Student: A glutamate on a target helix meets a tyrosine and a cluster of arginines from our 70-residue minibinder. The target is UPF0346 protein LA749_04775 from Lactobacillaceae.

Target sequence: MAYRESFYRYLMTQKDPDSNSEVAQFANNAQHDLAFPKQEQDYDKLSNYLELNAGYLPNMSIFDQAYRMYQDKMAY

Starting binder: MSEEVKQLDKLFEKTYPGDVRGWSEEKREEFLEEFYRFVKERGLLEEALKDVESFRKALRAFRKAKLEQQ

Predicted structure:
């Protein structure tokens, strides 16, 4: 296992209803996405899910930014 | 922009319209030229142009490779 926690667990630490940052907005909306794969860590599986299911995510560069932050903070 | 890069551009706009909307023409062209080199070096150009699903997989591989550079 490459990371201490799942991507979703990390993303939820980025929630901020008062923030205009794109990652915070992603987190705020993903909170309500009941189908989000909450145990997943793999980039390819997460990207595939979001590309097909995340109508709330305006572009995939936001996910890439969030995933880079996740790698930096949660890698063993 | 070569004809192959123009074909990739059409698929990019179709599959990632949000990203396209936020970019300058210069940034979009630079990104597409870099992606073109990525797929050509790996023999993936024909596969990337085959259909939307194949394009999405190729672009994801490119995005992942960019993350690993840092």
């Amino acid at each position: 296992m490459a990371y201490r926690e799942s991507f979703y667990r990390y993303l939820m630490t980025q929630k901020d209803p008062d923030s205009n940052s794109e990652v915070a907005q992603f987190a705020n909306n993903a909170q309500h996405d009941l189908a989000f794969p909450k145990q997943e860590q793999d980039y390819d599986k997460l990207s595939n899910y979001l590309e097909l299911n995340a109508g709330y995510l305006p572009n995939m560069s936001i996910f890439d930014q969030a995933y880079r932050m996740y790698q930096d903070k949660m890698a063993y | 922009m070569s004809e192959e890069v123009k074909q990739l551009d059409k698929l990019f706009e179709k599959t990632y319209p949000g990203d396209v909307r936020g970019w300058s023409e210069e940034k979009r062209e630079e990104f597409l030229e870099e992606f073109y080199r990525f797929v050509k070096e790996r023999g993936l150009l024909e596969e990337a142009l085959k259909d939307v699903e194949s394009f999405r997989k190729a672009l994801r591989a490119f995005r992942k490779a960019k993350l690993e550079q840092q």

Tutor: That is target Glu51. All structures and binding effects here are computed, not measured.

Student: The first step mutates the binder with p.Arg63Gln/p.Gln70Asp. Arg63 salt-bridges target Glu51 and Asp64 and hydrogen-bonds to Tyr43 and Ser47; Gln70 touches target Arg68. What happens?

Tutor: This is predicted to weaken binding greatly, leaving no reliable pose. Losing a positive charge between acidic residues may hurt, though neither mutation is isolated.

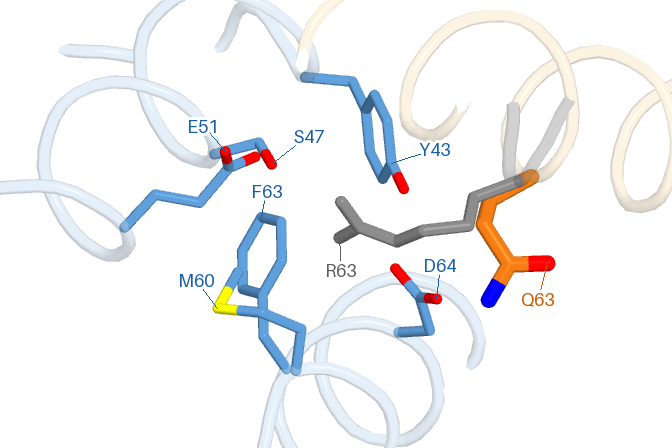
The p.Arg63Gln mutation is overlaid on the earlier pose, old side chain gray, new orange, and target residues, including Glu51 and Asp64, blue. Throughout, dashed lines are the polar contacts of just the one model drawn; the description keeps to bonds found in a majority of the models.

Student: And p.Gly22Ala/p.Val52Pro, where neither original residue has a steady target contact?

Tutor: The pair is predicted to strengthen binding and becomes the running best. Ala22 only grazes target Asn59, so contacts explain little; alanine may steady its helix.

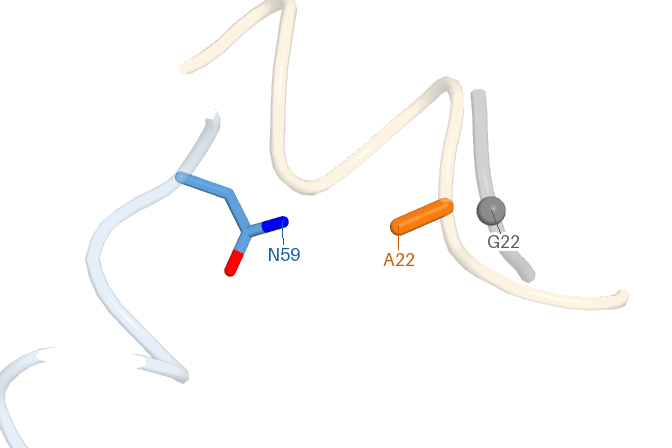
Here p.Gly22Ala appears beside target Asn59.

Student: What about p.Arg56His/p.Arg60Met? Arg56 brushes target Glu51, while Arg60 salt-bridges it and hydrogen-bonds to target Asn48.

Tutor: Binding is predicted to weaken sharply. Histidine hydrogen-bonds to target Glu51, but methionine only packs against the surface, suggesting that the lost charge matters.

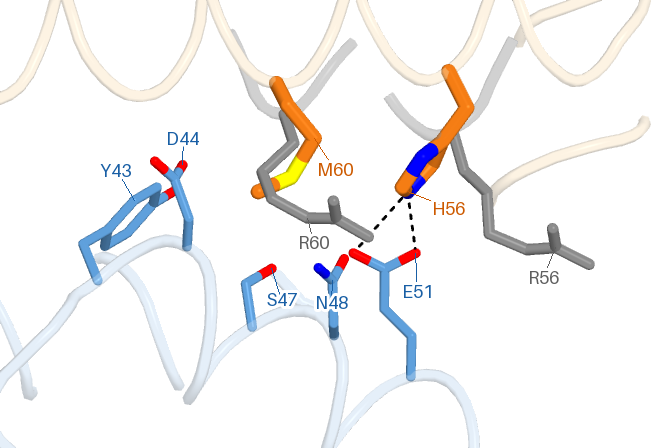
Target Asn48 and Glu51 accompany p.Arg56His/p.Arg60Met.

Student: Take p.Asp19Thr/p.Arg60Pro. That arginine changes alongside Asp19, which touches target Asn59 and hydrogen-bonds to target Met60 and Ser61.

Tutor: It is predicted to weaken binding severely, with no dependable placement. Proline probably disturbs the helix besides removing the charge.

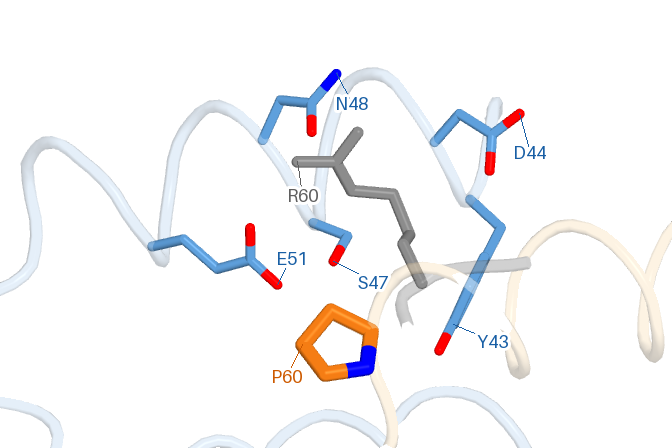
The view shows p.Arg60Pro near target Asp44 and Glu51.

Student: How does p.Leu32Tyr/p.Leu67Arg fare? Leu32 lacks steady contact; Leu67 rests against target Tyr43, Asp64 and Arg68.

Tutor: Predicted binding weakens greatly, and the pose is uncertain. The new arginine might spoil nonpolar packing or repel target Arg68.

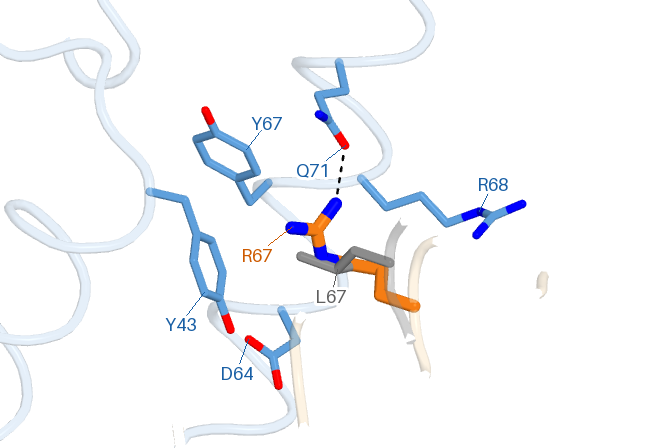
Target Tyr43, Asp64 and Arg68 surround p.Leu67Arg.

Student: And p.Asp19Glu/p.Arg60Glu, changing the partners of target Met60 and Glu51 again?

Tutor: These mutations are predicted to weaken binding drastically. No trustworthy pose emerges, plausibly because glutamate at binder position 60 would face target acids.

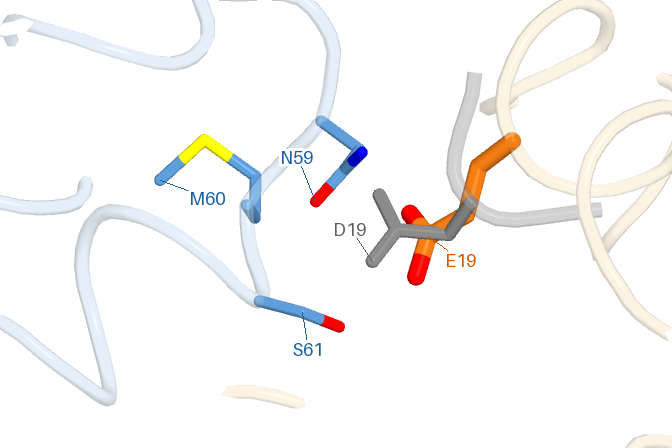
Overlaid on the earlier pose, p.Asp19Glu lies by target Asn59, Met60 and Ser61.

Student: In p.Tyr16Phe/p.Glu68Asp, Tyr16 hydrogen-bonds to target Glu51 and touches target Met60, while Glu68 has no steady partner. What follows?

Tutor: This step is predicted to strengthen binding and is carried forward. Phe16 keeps the ring's packing, and Asp68 hydrogen-bonds to target Gln71. The hydroxyl seems dispensable, but either mutation could supply the gain.

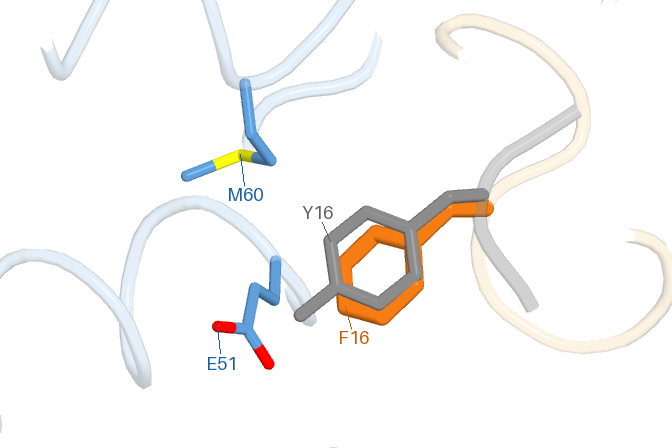
Here p.Tyr16Phe faces target Glu51 and Met60.

Student: What of p.Ala22His/p.Lys64Val? Ala22 grazes target Asn59, and Lys64 lies against target Tyr43.

Tutor: Binding is predicted to weaken markedly. Histidine reaches target Pro58 and valine still meets target Tyr43, but binder Arg63 stops packing against that ring. Histidine's bulk or valine's poor fit in helices may shift the interface.

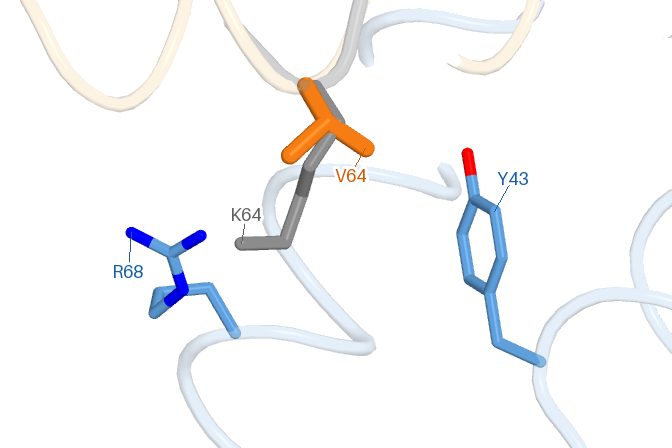
Target Tyr43 and Arg68 accompany p.Lys64Val, with the old binder overlaid on the new pose.

Student: Consider p.Glu53Leu/p.Arg60Leu. Glu53 skims target Asn48; Arg60 stretches across target Asp44, Ser47, Asn48 and Glu51.

Tutor: That is predicted to weaken binding greatly. Leu53 has no steady contact and Leu60 reaches only target Tyr43. Leucine seems too short and nonpolar for this polar strip.

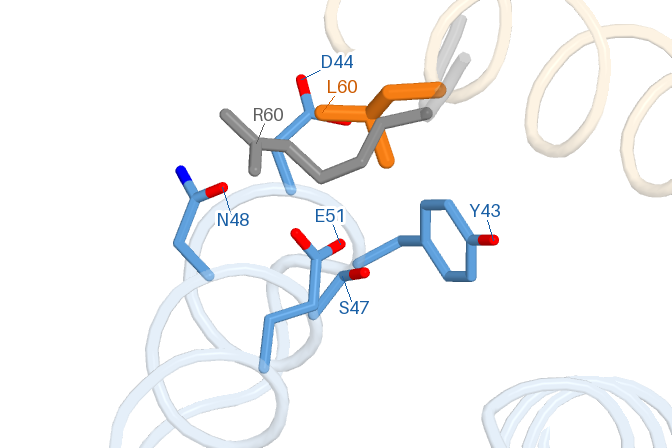
The view shows p.Arg60Leu with target Tyr43, Asp44 and Glu51.

Student: And p.Glu13Lys/p.Arg21Lys/p.Phe31Tyr/p.Leu67Ile? Only Leu67 steadily touches the target, at Tyr43, Asp64, Tyr67 and Arg68.

Tutor: Together they are predicted to strengthen binding, and all join the running best. Isoleucine keeps most of that packing and the others make no steady contact, so the cause is unclear.

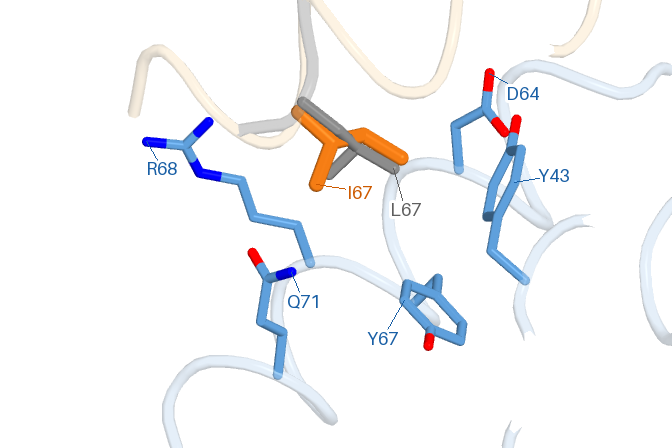
Target Tyr43, Asp64, Tyr67 and Arg68 frame p.Leu67Ile.

Student: What does p.Trp23Met/p.Arg28Lys do? Trp23 just reaches target Ser61; Arg28 has no regular target partner.

Tutor: Predicted binding strengthens, so both are kept. Neither new residue steadily touches the target, leaving the gain unexplained.

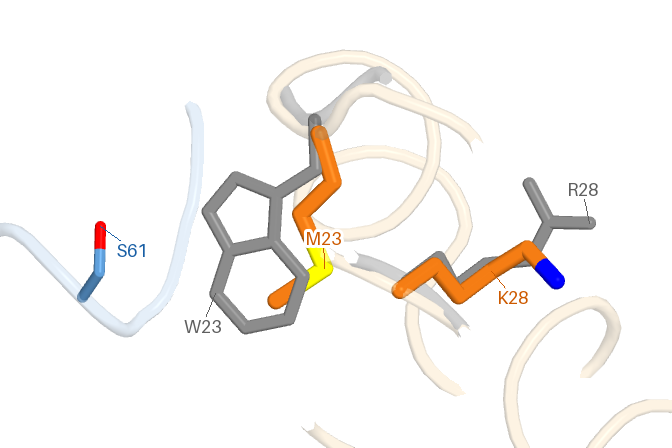
Here p.Trp23Met/p.Arg28Lys appears with target Ser61.

Student: How about p.Phe16Met/p.Asp19Ala/p.Arg56Leu/p.Arg63Lys? Phe16 and Asp19 touch target Met60, and both arginines salt-bridge target Glu51.

Tutor: The set is predicted to weaken binding severely, without a credible pose. Lysine keeps the charge but may not reproduce arginine's spread of hydrogen bonds; any of the other mutations could also contribute.

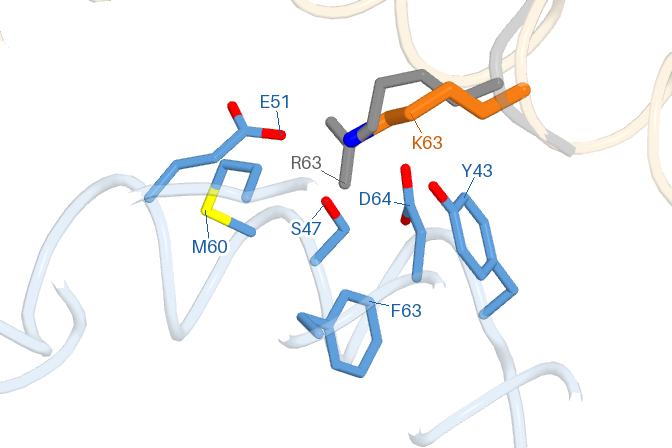
Overlaid on the earlier pose, p.Arg63Lys sits near target Tyr43, Glu51 and Asp64.

Student: And p.Ala22Leu/p.Ile67Met? Ala22 now rests on target Asn59, and Ile67 on target Tyr43, Asp64, Tyr67 and Arg68.

Tutor: They are predicted to weaken binding sharply. Leucine still meets target Asn59, while methionine loses target Asp64. Compact side chains may fit better, though these modest contact changes hardly explain so large a drop.

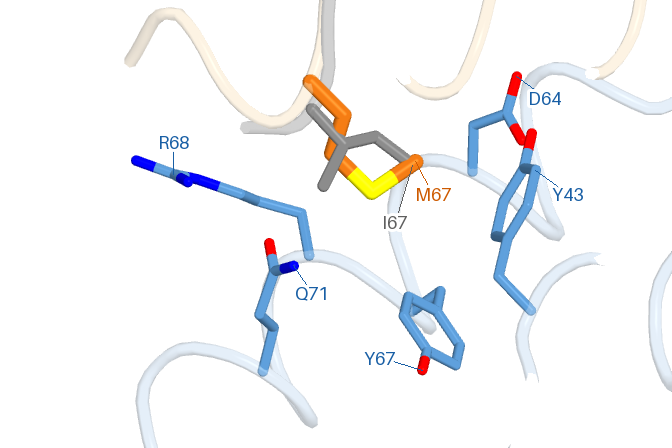
Target Tyr43, Asp64 and Arg68 border p.Ile67Met.

Student: Take p.Phe16Asn/p.Arg56Glu/p.Arg60Lys/p.Lys64Tyr. Phe16 and both arginines contact target Glu51; Lys64 touches target Tyr43.

Tutor: Binding is predicted to weaken greatly, with no convincing arrangement. Removing the ring and placing an acid near target Glu51 are plausible causes.

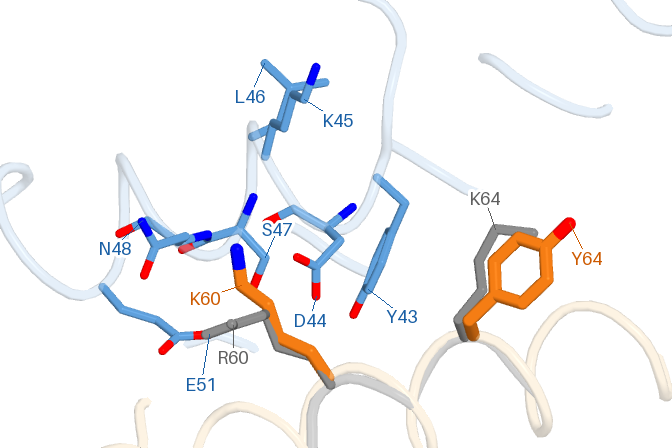
Overlaid on the earlier pose, p.Arg60Lys/p.Lys64Tyr appears beside target Tyr43, Asp44 and Glu51.

Student: What about p.Phe16Met/p.Ile67Trp? Phe16 covers target Glu51 and Met60, and Ile67 occupies the patch around target Tyr43.

Tutor: This is predicted to weaken binding substantially. Met16 keeps the same partners, but tryptophan retains only target Arg68, suggesting it is too bulky for the patch.

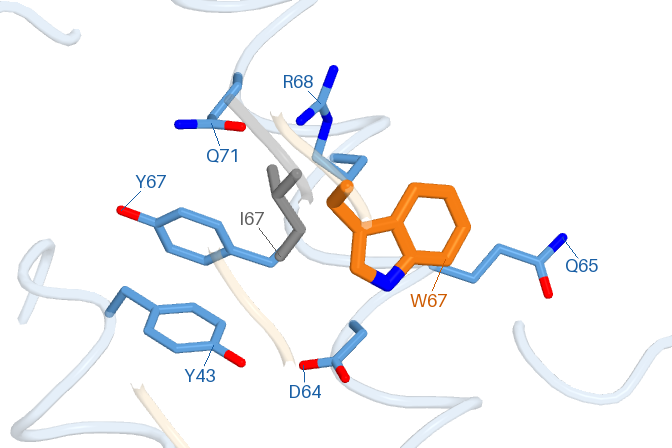
The view shows p.Ile67Trp with target Tyr43, Tyr67 and Arg68.

Student: And p.Asp19Asn/p.Ile67Gln? Asp19 hydrogen-bonds to the backbone of target Met60; Ile67 fills that same patch.

Tutor: Predicted binding weakens drastically, and no pose is reliable. Asparagine may accept the backbone hydrogen bond less strongly, and polar glutamine may suit the tyrosine rings poorly.

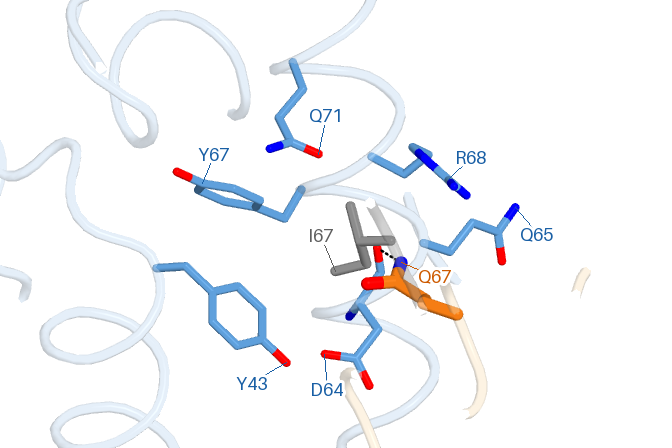
Target Tyr43, Tyr67 and Arg68 accompany p.Ile67Gln.

Student: How does p.Arg60Trp/p.Asp68Glu fare? Arg60 salt-bridges target Asp44 and Glu51; Asp68 hydrogen-bonds to target Gln71.

Tutor: It is predicted to weaken binding, though less than the other steps replacing Arg60. Tryptophan covers the same strip and hydrogen-bonds to target Glu51, perhaps partly offsetting the lost salt bridges. Glu68 only brushes target Gln71.

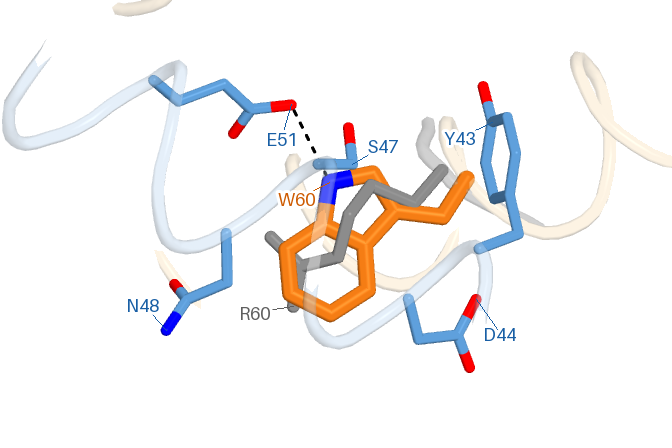
Here p.Arg60Trp lies along target Asp44, Ser47, Asn48 and Glu51.

Student: Which design comes out best overall?

Tutor: The one completed by p.Trp23Met/p.Arg28Lys, including every mutation kept earlier. It has a confidently modelled interface and is predicted to bind far better than the start.

Final binder: MSEEVKQLDKLFKKTFPGDVKAMSEEKKEEYLEEFYRFVKERGLLEEALKDPESFRKALRAFRKAKIDQQ

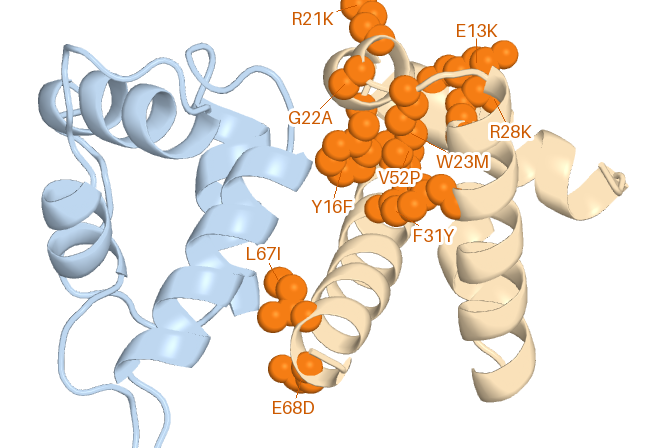
The final complex shows the target pale blue, the binder pale orange, and side chains differing from the start as orange spheres.

Student: So what does this target want?

Tutor: The predictions favor arginines at binder positions 56, 60 and 63, offering reach, charge and hydrogen bonds around target Asp44, Glu51 and Asp64. They favor binder Phe16 against target Met60, and binder Asp19 at that methionine's backbone. Binder position 67 appears to suit isoleucine or leucine beside target Tyr43, with Lys64 nearby, Asp68 reaching target Gln71, and a small alanine at 22.

They disfavor replacing those arginines or Asp19, enlarging Ala22, or putting long, bulky or polar side chains at 67. Since every step combines mutations, each of these preferences remains an inference.